Fitting a helical minibinder to a bacterial AIG2-like protein

The site on this bacterial AIG2-like family protein posed a mixed chemical problem. Nonpolar and aromatic side chains lay beside acidic groups and exposed loop backbone, so a binder had to cover greasy surface without stranding polar atoms away from water. All structures and outcomes described here were computed, not measured.

The target sequence was: MEKLFSYGTLQLDSVQIATFSRLLKGSKDHLKAHKLDDLQITDPYVIEVSGKAIHQILMPTGNDSDIVEGTVFELTYEELLQADAYEVGDYQRIQVQLASGTKAWVYAHRSVAKETMTSSLTNCVIPA

The first parent sequence, a minibinder of 63 residues in three helices, was: QSFFEMALERMKRIVRAGSPNMFPDLSRLLRSLMERKRKDPNDEQVIRAIHVLKSVMRIFFHF

The predicted pose of the binder on its target:
């Protein structure tokens, strides 16, 4: 069984059903020394379709009082590969240690992924 | 109108229609594009459409 930390819409039952055809088992947790912050969208087609020029990414801060709340889901390796298929090449899956001590995967933007790994004392990187 | 332009128009329709069908409909489109890419792996319009679609889905439905 693999563990995936989600601070986003994977926490919604409808997204789990559409992605995995089942509900996942999850436990509340949080990631320290991070916040959600803005990143500029640069692809004009993405801007045109979405109507958005900015989206949020997981941003390391180095300040342990900054936390991102989320849920750690248990899933099979095959289901983890299914989740990977939704990710764009600007993101990579990395291993982090959560506040509970649990080690889990998280999707991090490549521009900040190295700093996120350093912050959580994990250096396992799998490119998407 | 190119395949890429048609795919963009489909994405725009789905996004503008919004919830509750946005994620299921974008997911179905993604699966359709990925099947096209499987059959013709070098189709640049399909590759480009997949990249845009995944980026749009990330904006609205980040995991």
């Amino acid at each position: 069984m693999e563990k995936l930390f989600s601070y986003g819409t994977l926490q919604l039952d409808s997204v789990q059903i559409a992605t995995f055809s089942r509900l996942l088992k999850g436990s509340k947790d949080h990631l320290k020394a991070h916040k959600l912050d803005d990143l500029q969208i640069t692809d004009p087609y993405v801007i045109e379709v979405s109507g958005k020029a900015i989206h949020q990414i997981l941003m390391p801060t180095g300040n342990d009082s900054d936390i991102v709340e989320g849920t750690v889901f248990e899933l099979t390796y095959e289901e983890l590969l299914q989740a990977d298929a939704y990710e764009v090449g600007d993101y990579q899956r990395i291993q982090v240690q959560l506040a509970s001590g649990t080690k889990a995967w998280v999707y991090a933007h490549r521009s900040v992924a190295k700093e996120t790994m350093t912050s959580s004392l994990t250096n396992c990187v799998i490119p998407a | 109108q190119s395949f890429f332009e048609m795919a963009l128009e489909r994405m725009k329709r789905i996004v503008r229609a919004g919830s509750p069908n946005m994620f299921p409909d974008l997911s179905r489109l993604l699966r359709s594009l990925m099947e096209r890419k499987r059959k013709d792996p070098n189709d640049e319009q399909v590759i480009r459409a997949i990249h845009v679609l995944k980026s749009v889905m990330r904006i609205f439905f980040h995991f």

The first variant carried S27L in binder helix 2, where serine only grazed target Tyr86. Predicted binding was essentially unchanged. Leucine reached target Ala18 and Tyr86, but binder Phe23 and Met57 lost contact with that tyrosine, so gains and losses may have cancelled.

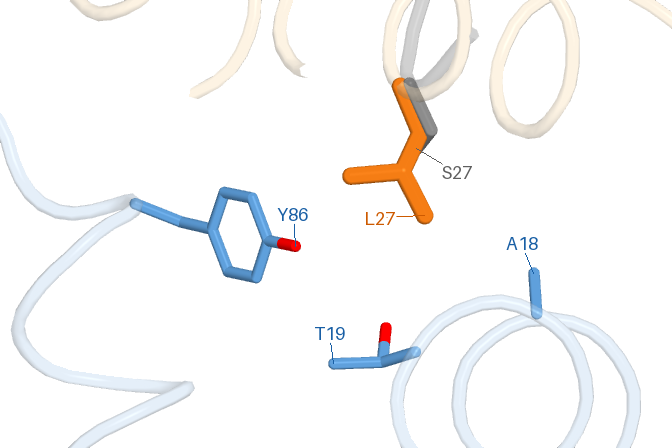
S27L is shown with the old side chain gray, the new one orange, and target Ala18, Thr19 and Tyr86 blue. Throughout, dashed lines are the polar contacts of just the one model drawn; the description keeps to bonds found in a majority of the models.

In helix 3, H51K replaced a histidine resting against target Val88. The calculation had no real preference. Lysine hardly reached the valine, suggesting that this contact mattered little.

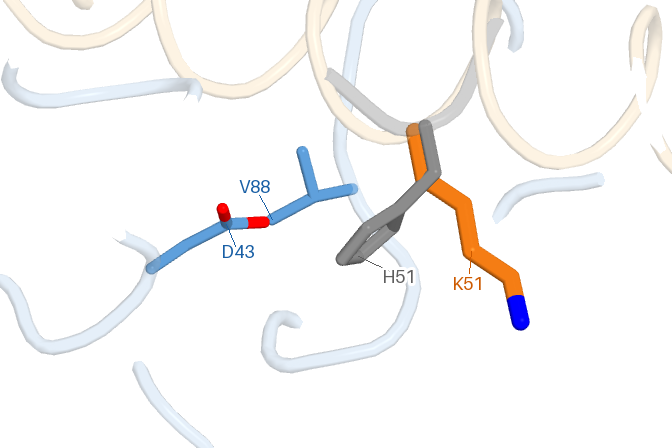
H51K is shown with target Asp43 and Val88.

Next door, V52L enlarged a side chain lying against target Tyr45 and Val46. The predicted effect was neutral. Leucine kept both partners while binder Ser55 lost target Val46, so the extra bulk apparently bought nothing.

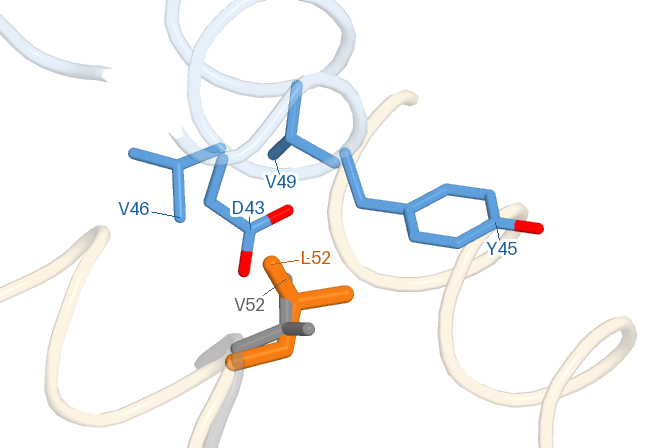
V52L is shown with target Tyr45, Val46 and Val49.

F23I and F63N came together. Binder Phe23, in helix 2, touched target Val15, Ala18 and Tyr86. The binder's terminal Phe63 nestled among target Leu10, Ala83, Tyr86 and Tyr107, its backbone hydrogen-bonded to Ser6 and Gly8. The pair was strongly disfavored by the calculation. Both replacements made only glancing contact, and binder Arg31 and Phe61 also lost hydrogen bonds. The rings probably filled space that smaller side chains could not, though their separate contributions were unresolved.

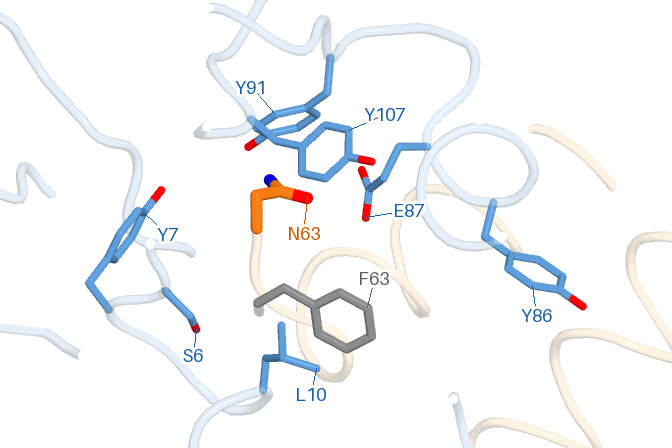
F63N is shown with target residues including Ser6, Leu10, Tyr86 and Tyr107.

A7T and E35A changed positions in helices 1 and 2 that had no lasting contact with the target. Predicted binding stayed level. The new residues also remained off the interface, which likely explained the indifference.

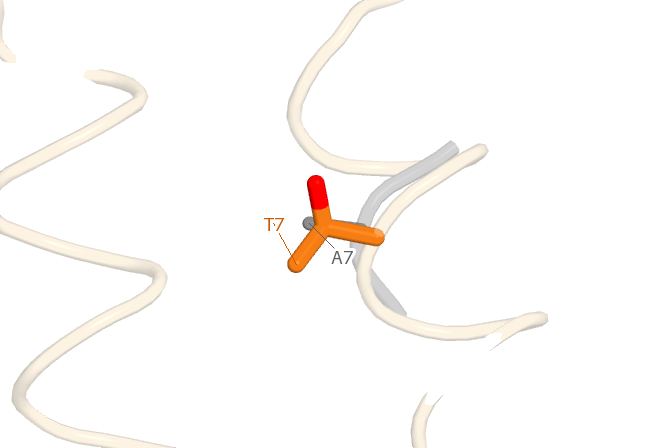
A7T is shown with no target residue close enough to draw.

Another variant combined I59Q and F61D. Binder Ile59, in helix 3, lay against target Ile41, Lys52 and His55, while Phe61 in the binder's tail met target Thr9 through packing and a backbone hydrogen bond. The predicted effect was strongly negative. Glutamine kept the old partners and added hydrogen bonds to target Ser50 and the Lys52 backbone, but aspartate lost the bond to Thr9, and binder Phe23 and Arg31 lost contacts with target Tyr86. Stripping water from the new polar groups may have cost more than they repaid, with either substitution possibly responsible.

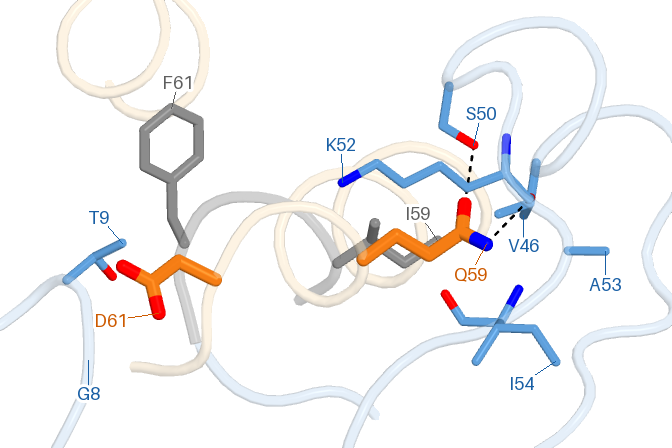
I59Q and F61D are shown with target residues including Thr9, Val46, Ser50 and Lys52.

In helix 1, L8I reshaped a leucine touching target Tyr45. The calculation rated it about equal to the parent sequence. Isoleucine met target Val49 as well, but either nonpolar shape seemed adequate.

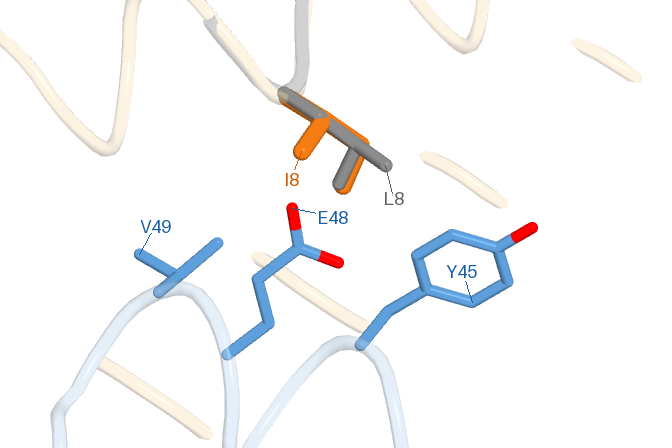
L8I is shown with target Tyr45, Glu48 and Val49.

F23Y and L30M altered the helix 2 ring beside target Val15, Ala18 and Tyr86, and a leucine also touching Tyr86. Together they were predicted to weaken binding. The new tyrosine hydrogen-bonded to target Thr19 and methionine retained Tyr86, but the binder's rings at 23 and 63 no longer touched Tyr86. Disturbed packing was a plausible cause, attributable to neither substitution individually.

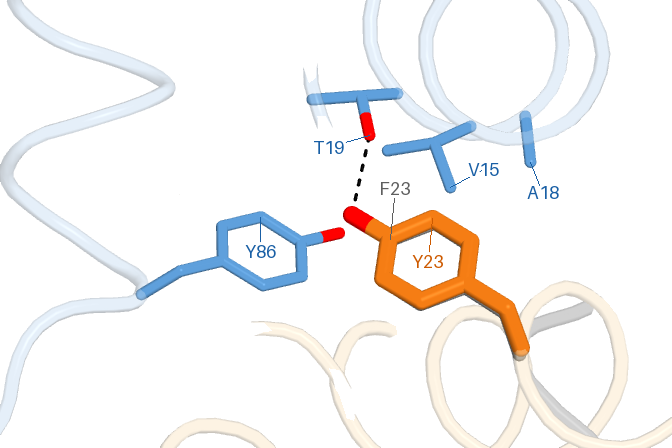
F23Y is shown with target Val15, Ala18, Thr19 and Tyr86.

In the tail, H62P replaced a histidine that leaned on target Tyr7 and hydrogen-bonded through its backbone to Thr9. The calculation favored this variant, and it became the parent sequence. Proline gave up Tyr7 but preserved the bonds to Thr9. Because its ring restricts backbone rotation, it may have held the tail in a shape suited to the target loop.

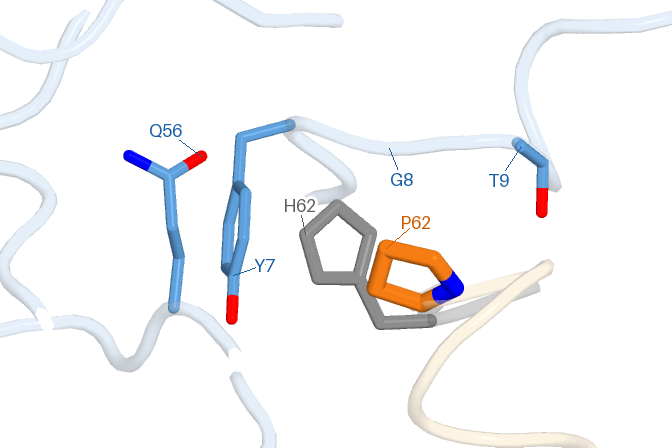
H62P is shown with target Tyr7, Gly8, Thr9 and Gln56.

On that background, I59L moved the branch point of the side chain contacting target Ile41, Lys52 and His55. Predicted binding hardly moved. Leucine met the same residues, consistent with a need for nonpolar bulk more than an exact shape.

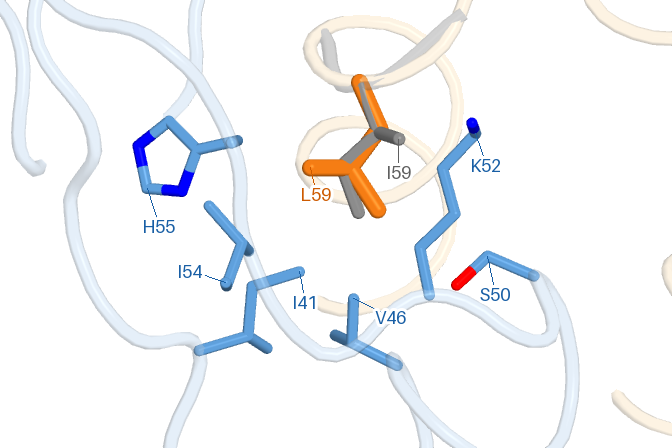
I59L is shown with target residues including Ile41, Lys52 and His55.

L30K put a charge where leucine had rested on target Tyr86. It was predicted to weaken binding greatly. Lysine only skimmed target Ala85 and Tyr86, and binder Ser27 and Lys54 also lost their packing against that ring. A charged group that prefers water was probably a poor cover for this aromatic surface.

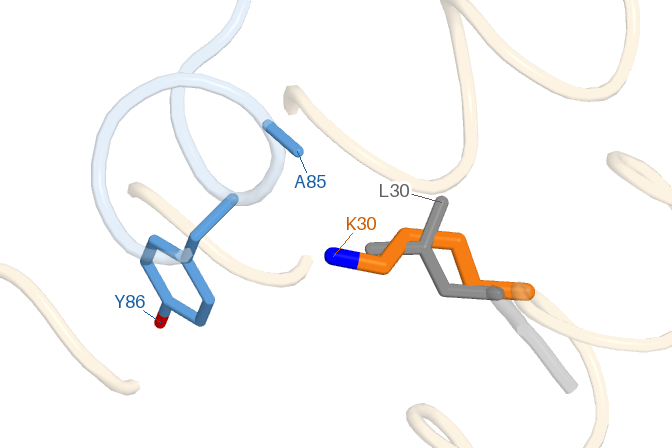
L30K is shown with target Ala85 and Tyr86.

F4V was paired with K54F. Binder Phe4, in helix 1, touched target Tyr45, while binder Lys54, in helix 3, lay along target Tyr86, Glu87 and Val88 and hydrogen-bonded to the backbone of Ala85 and Glu87. The predicted effect was negative. Valine still reached Tyr45, and phenylalanine sat against Ala85, Tyr86 and Val88 without those hydrogen bonds. Their loss may have mattered, although the smaller residue at binder position 4 could have contributed.

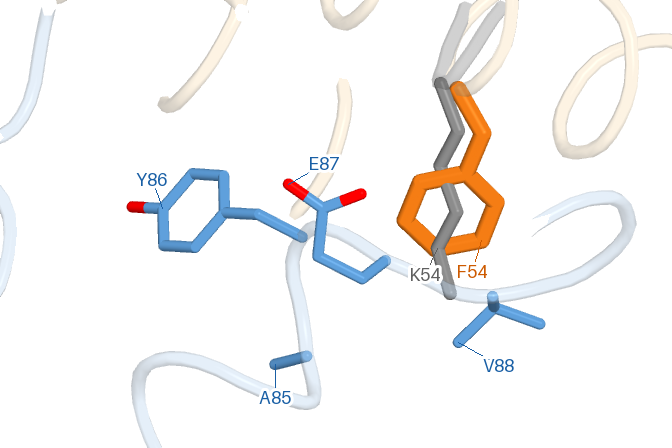
K54F is shown with target Ala85, Tyr86, Glu87 and Val88.

At the end of helix 3, F60Q replaced a ring touching target Ser50 and Lys52. The calculation was indifferent. Glutamine hydrogen-bonded to the Ser50 backbone, perhaps offsetting the lost packing.

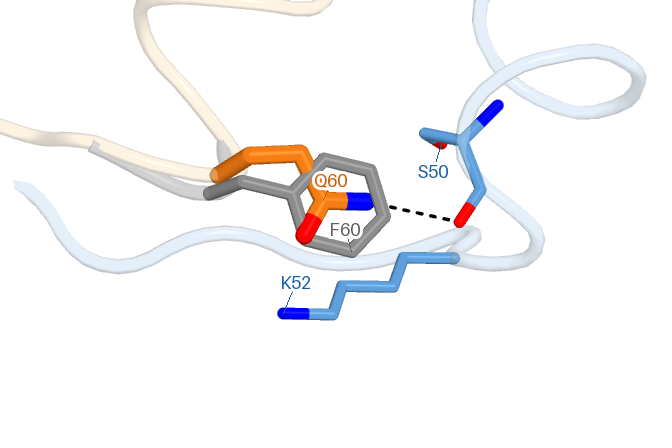
F60Q is shown with target Ser50 and Lys52.

S27L then returned alongside M57R in helix 3. In the current parent sequence, both the serine and the methionine contacted target Tyr86. The predicted effect was positive, and both substitutions joined H62P in the parent sequence. Leucine spanned target Ala18, Thr19 and Tyr86, while arginine hydrogen-bonded to the Tyr86 backbone and formed a salt bridge with Glu87. Binder Arg31 and Met34 also settled against the tyrosine. The earlier neutrality of S27L hinted that arginine's polar contacts helped, but M57R was never tried alone, and the pair may have cooperated.

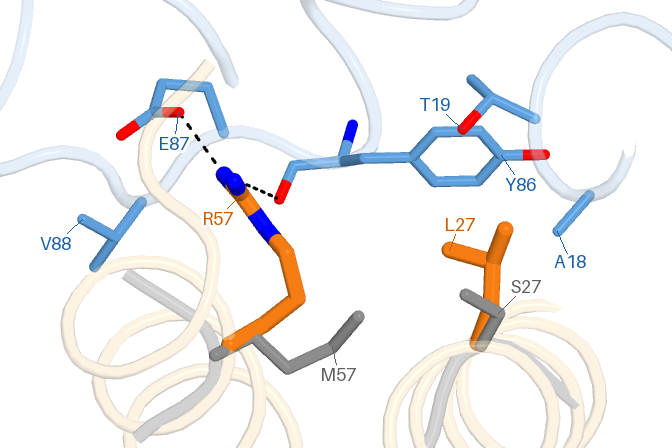
S27L and M57R are shown with target Ala18, Thr19, Tyr86, Glu87 and Val88.

R31F and K54L exchanged charged side chains for nonpolar ones. Binder Arg31, in helix 2, hydrogen-bonded to target Tyr86 and the Ala18 backbone, while binder Lys54 now bonded to the backbone of target Ala85 and Ala128. The calculation heavily disfavored this variant. Both replacements still touched Tyr86, but those hydrogen bonds vanished. Packing apparently could not compensate, although the penalty could not be divided between the positions.

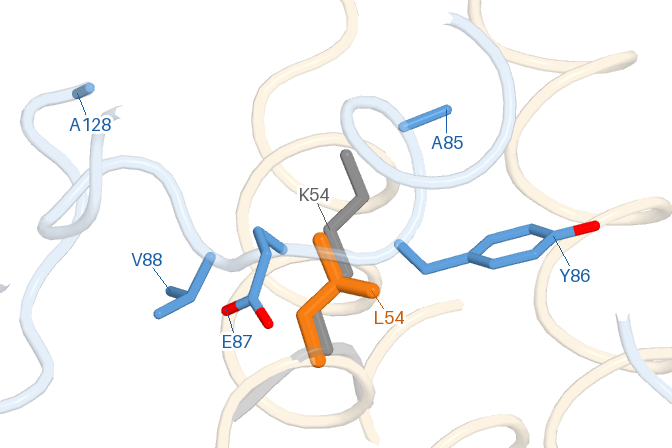
K54L is shown with target Ala85, Tyr86, Glu87, Val88 and Ala128.

F60L put a smaller nonpolar group in place of the ring beside target Ser50 and Lys52. No appreciable change in binding was predicted. Leucine retained both contacts, suggesting, as glutamine had, that the ring was dispensable.

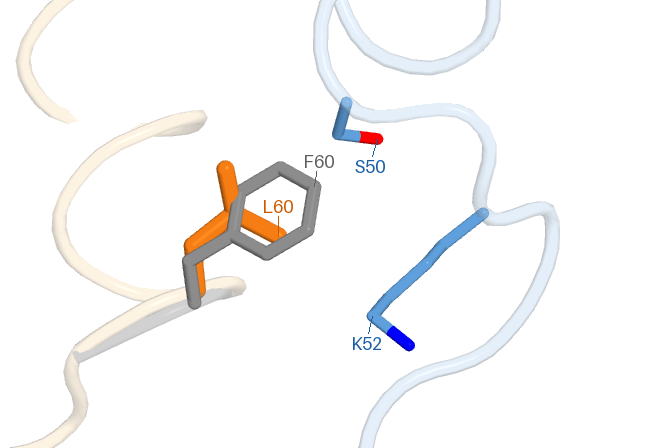
F60L is shown with target Ser50 and Lys52.

K54N shortened the residue that stretched across target Tyr86, Glu87 and Val88 and bonded to the backbone of Ala85 and Ala128. This substitution was predicted to weaken binding. Asparagine lost those bonds and scarcely reached the surface, and binder Arg31 and Met34 no longer packed against target Tyr86. Considering all the replacements here, the position seemed to need both lysine's reach and its hydrogen-bonding tip.

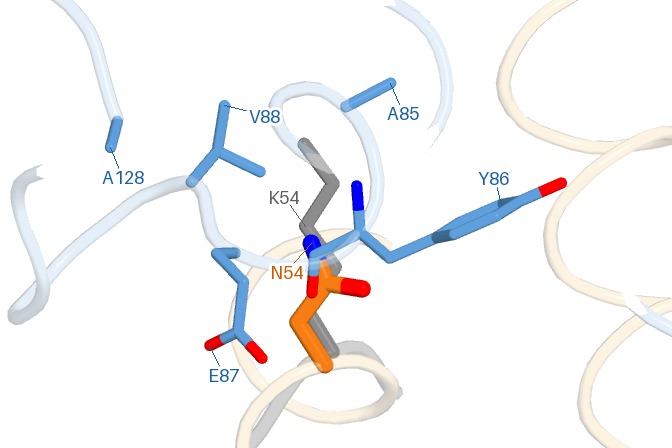
K54N is shown with target Ala85, Tyr86, Glu87, Val88 and Ala128.

The best design overall carried S27L, M57R and H62P. It was strongly favored over the start by the calculation, and its interface was modelled with confidence.

Its sequence was: QSFFEMALERMKRIVRAGSPNMFPDLLRLLRSLMERKRKDPNDEQVIRAIHVLKSVRRIFFPF

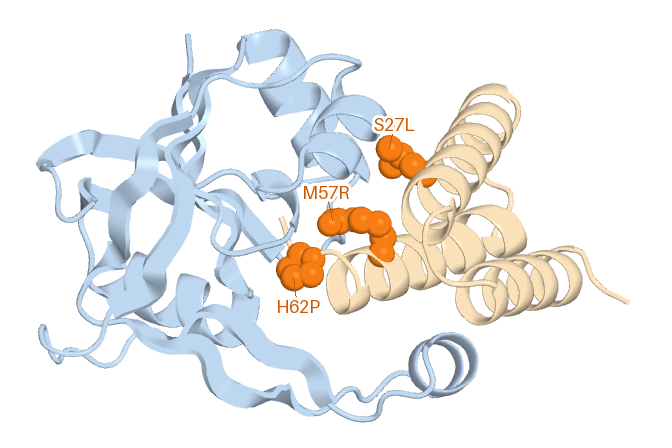
The final complex is shown with the target pale blue, the binder pale orange, and the S27L, M57R and H62P side chains as orange spheres.

Taken together, the predictions favored a binder that surrounded target Tyr86 with nonpolar packing and long polar side chains. That meant leucine at binder position 30, lysine at 54 to reach the target backbone, probably arginine at 31, and leucine at 27 combined with an arginine at 57 that paired with target Glu87. They also favored proline at binder position 62, with the tail's backbone bonds intact, and, on evidence from paired substitutions, phenylalanine at 23 and 63.

Binder positions 8, 52 and 59 accepted similar nonpolar side chains, while 51 and 60 tolerated larger changes in chemistry. The predictions argued against lysine at 30, short or purely nonpolar residues at 54, shrinking the rings at 23 and 63 together, and making 59 and 61 polar together, even when new hydrogen bonds appeared.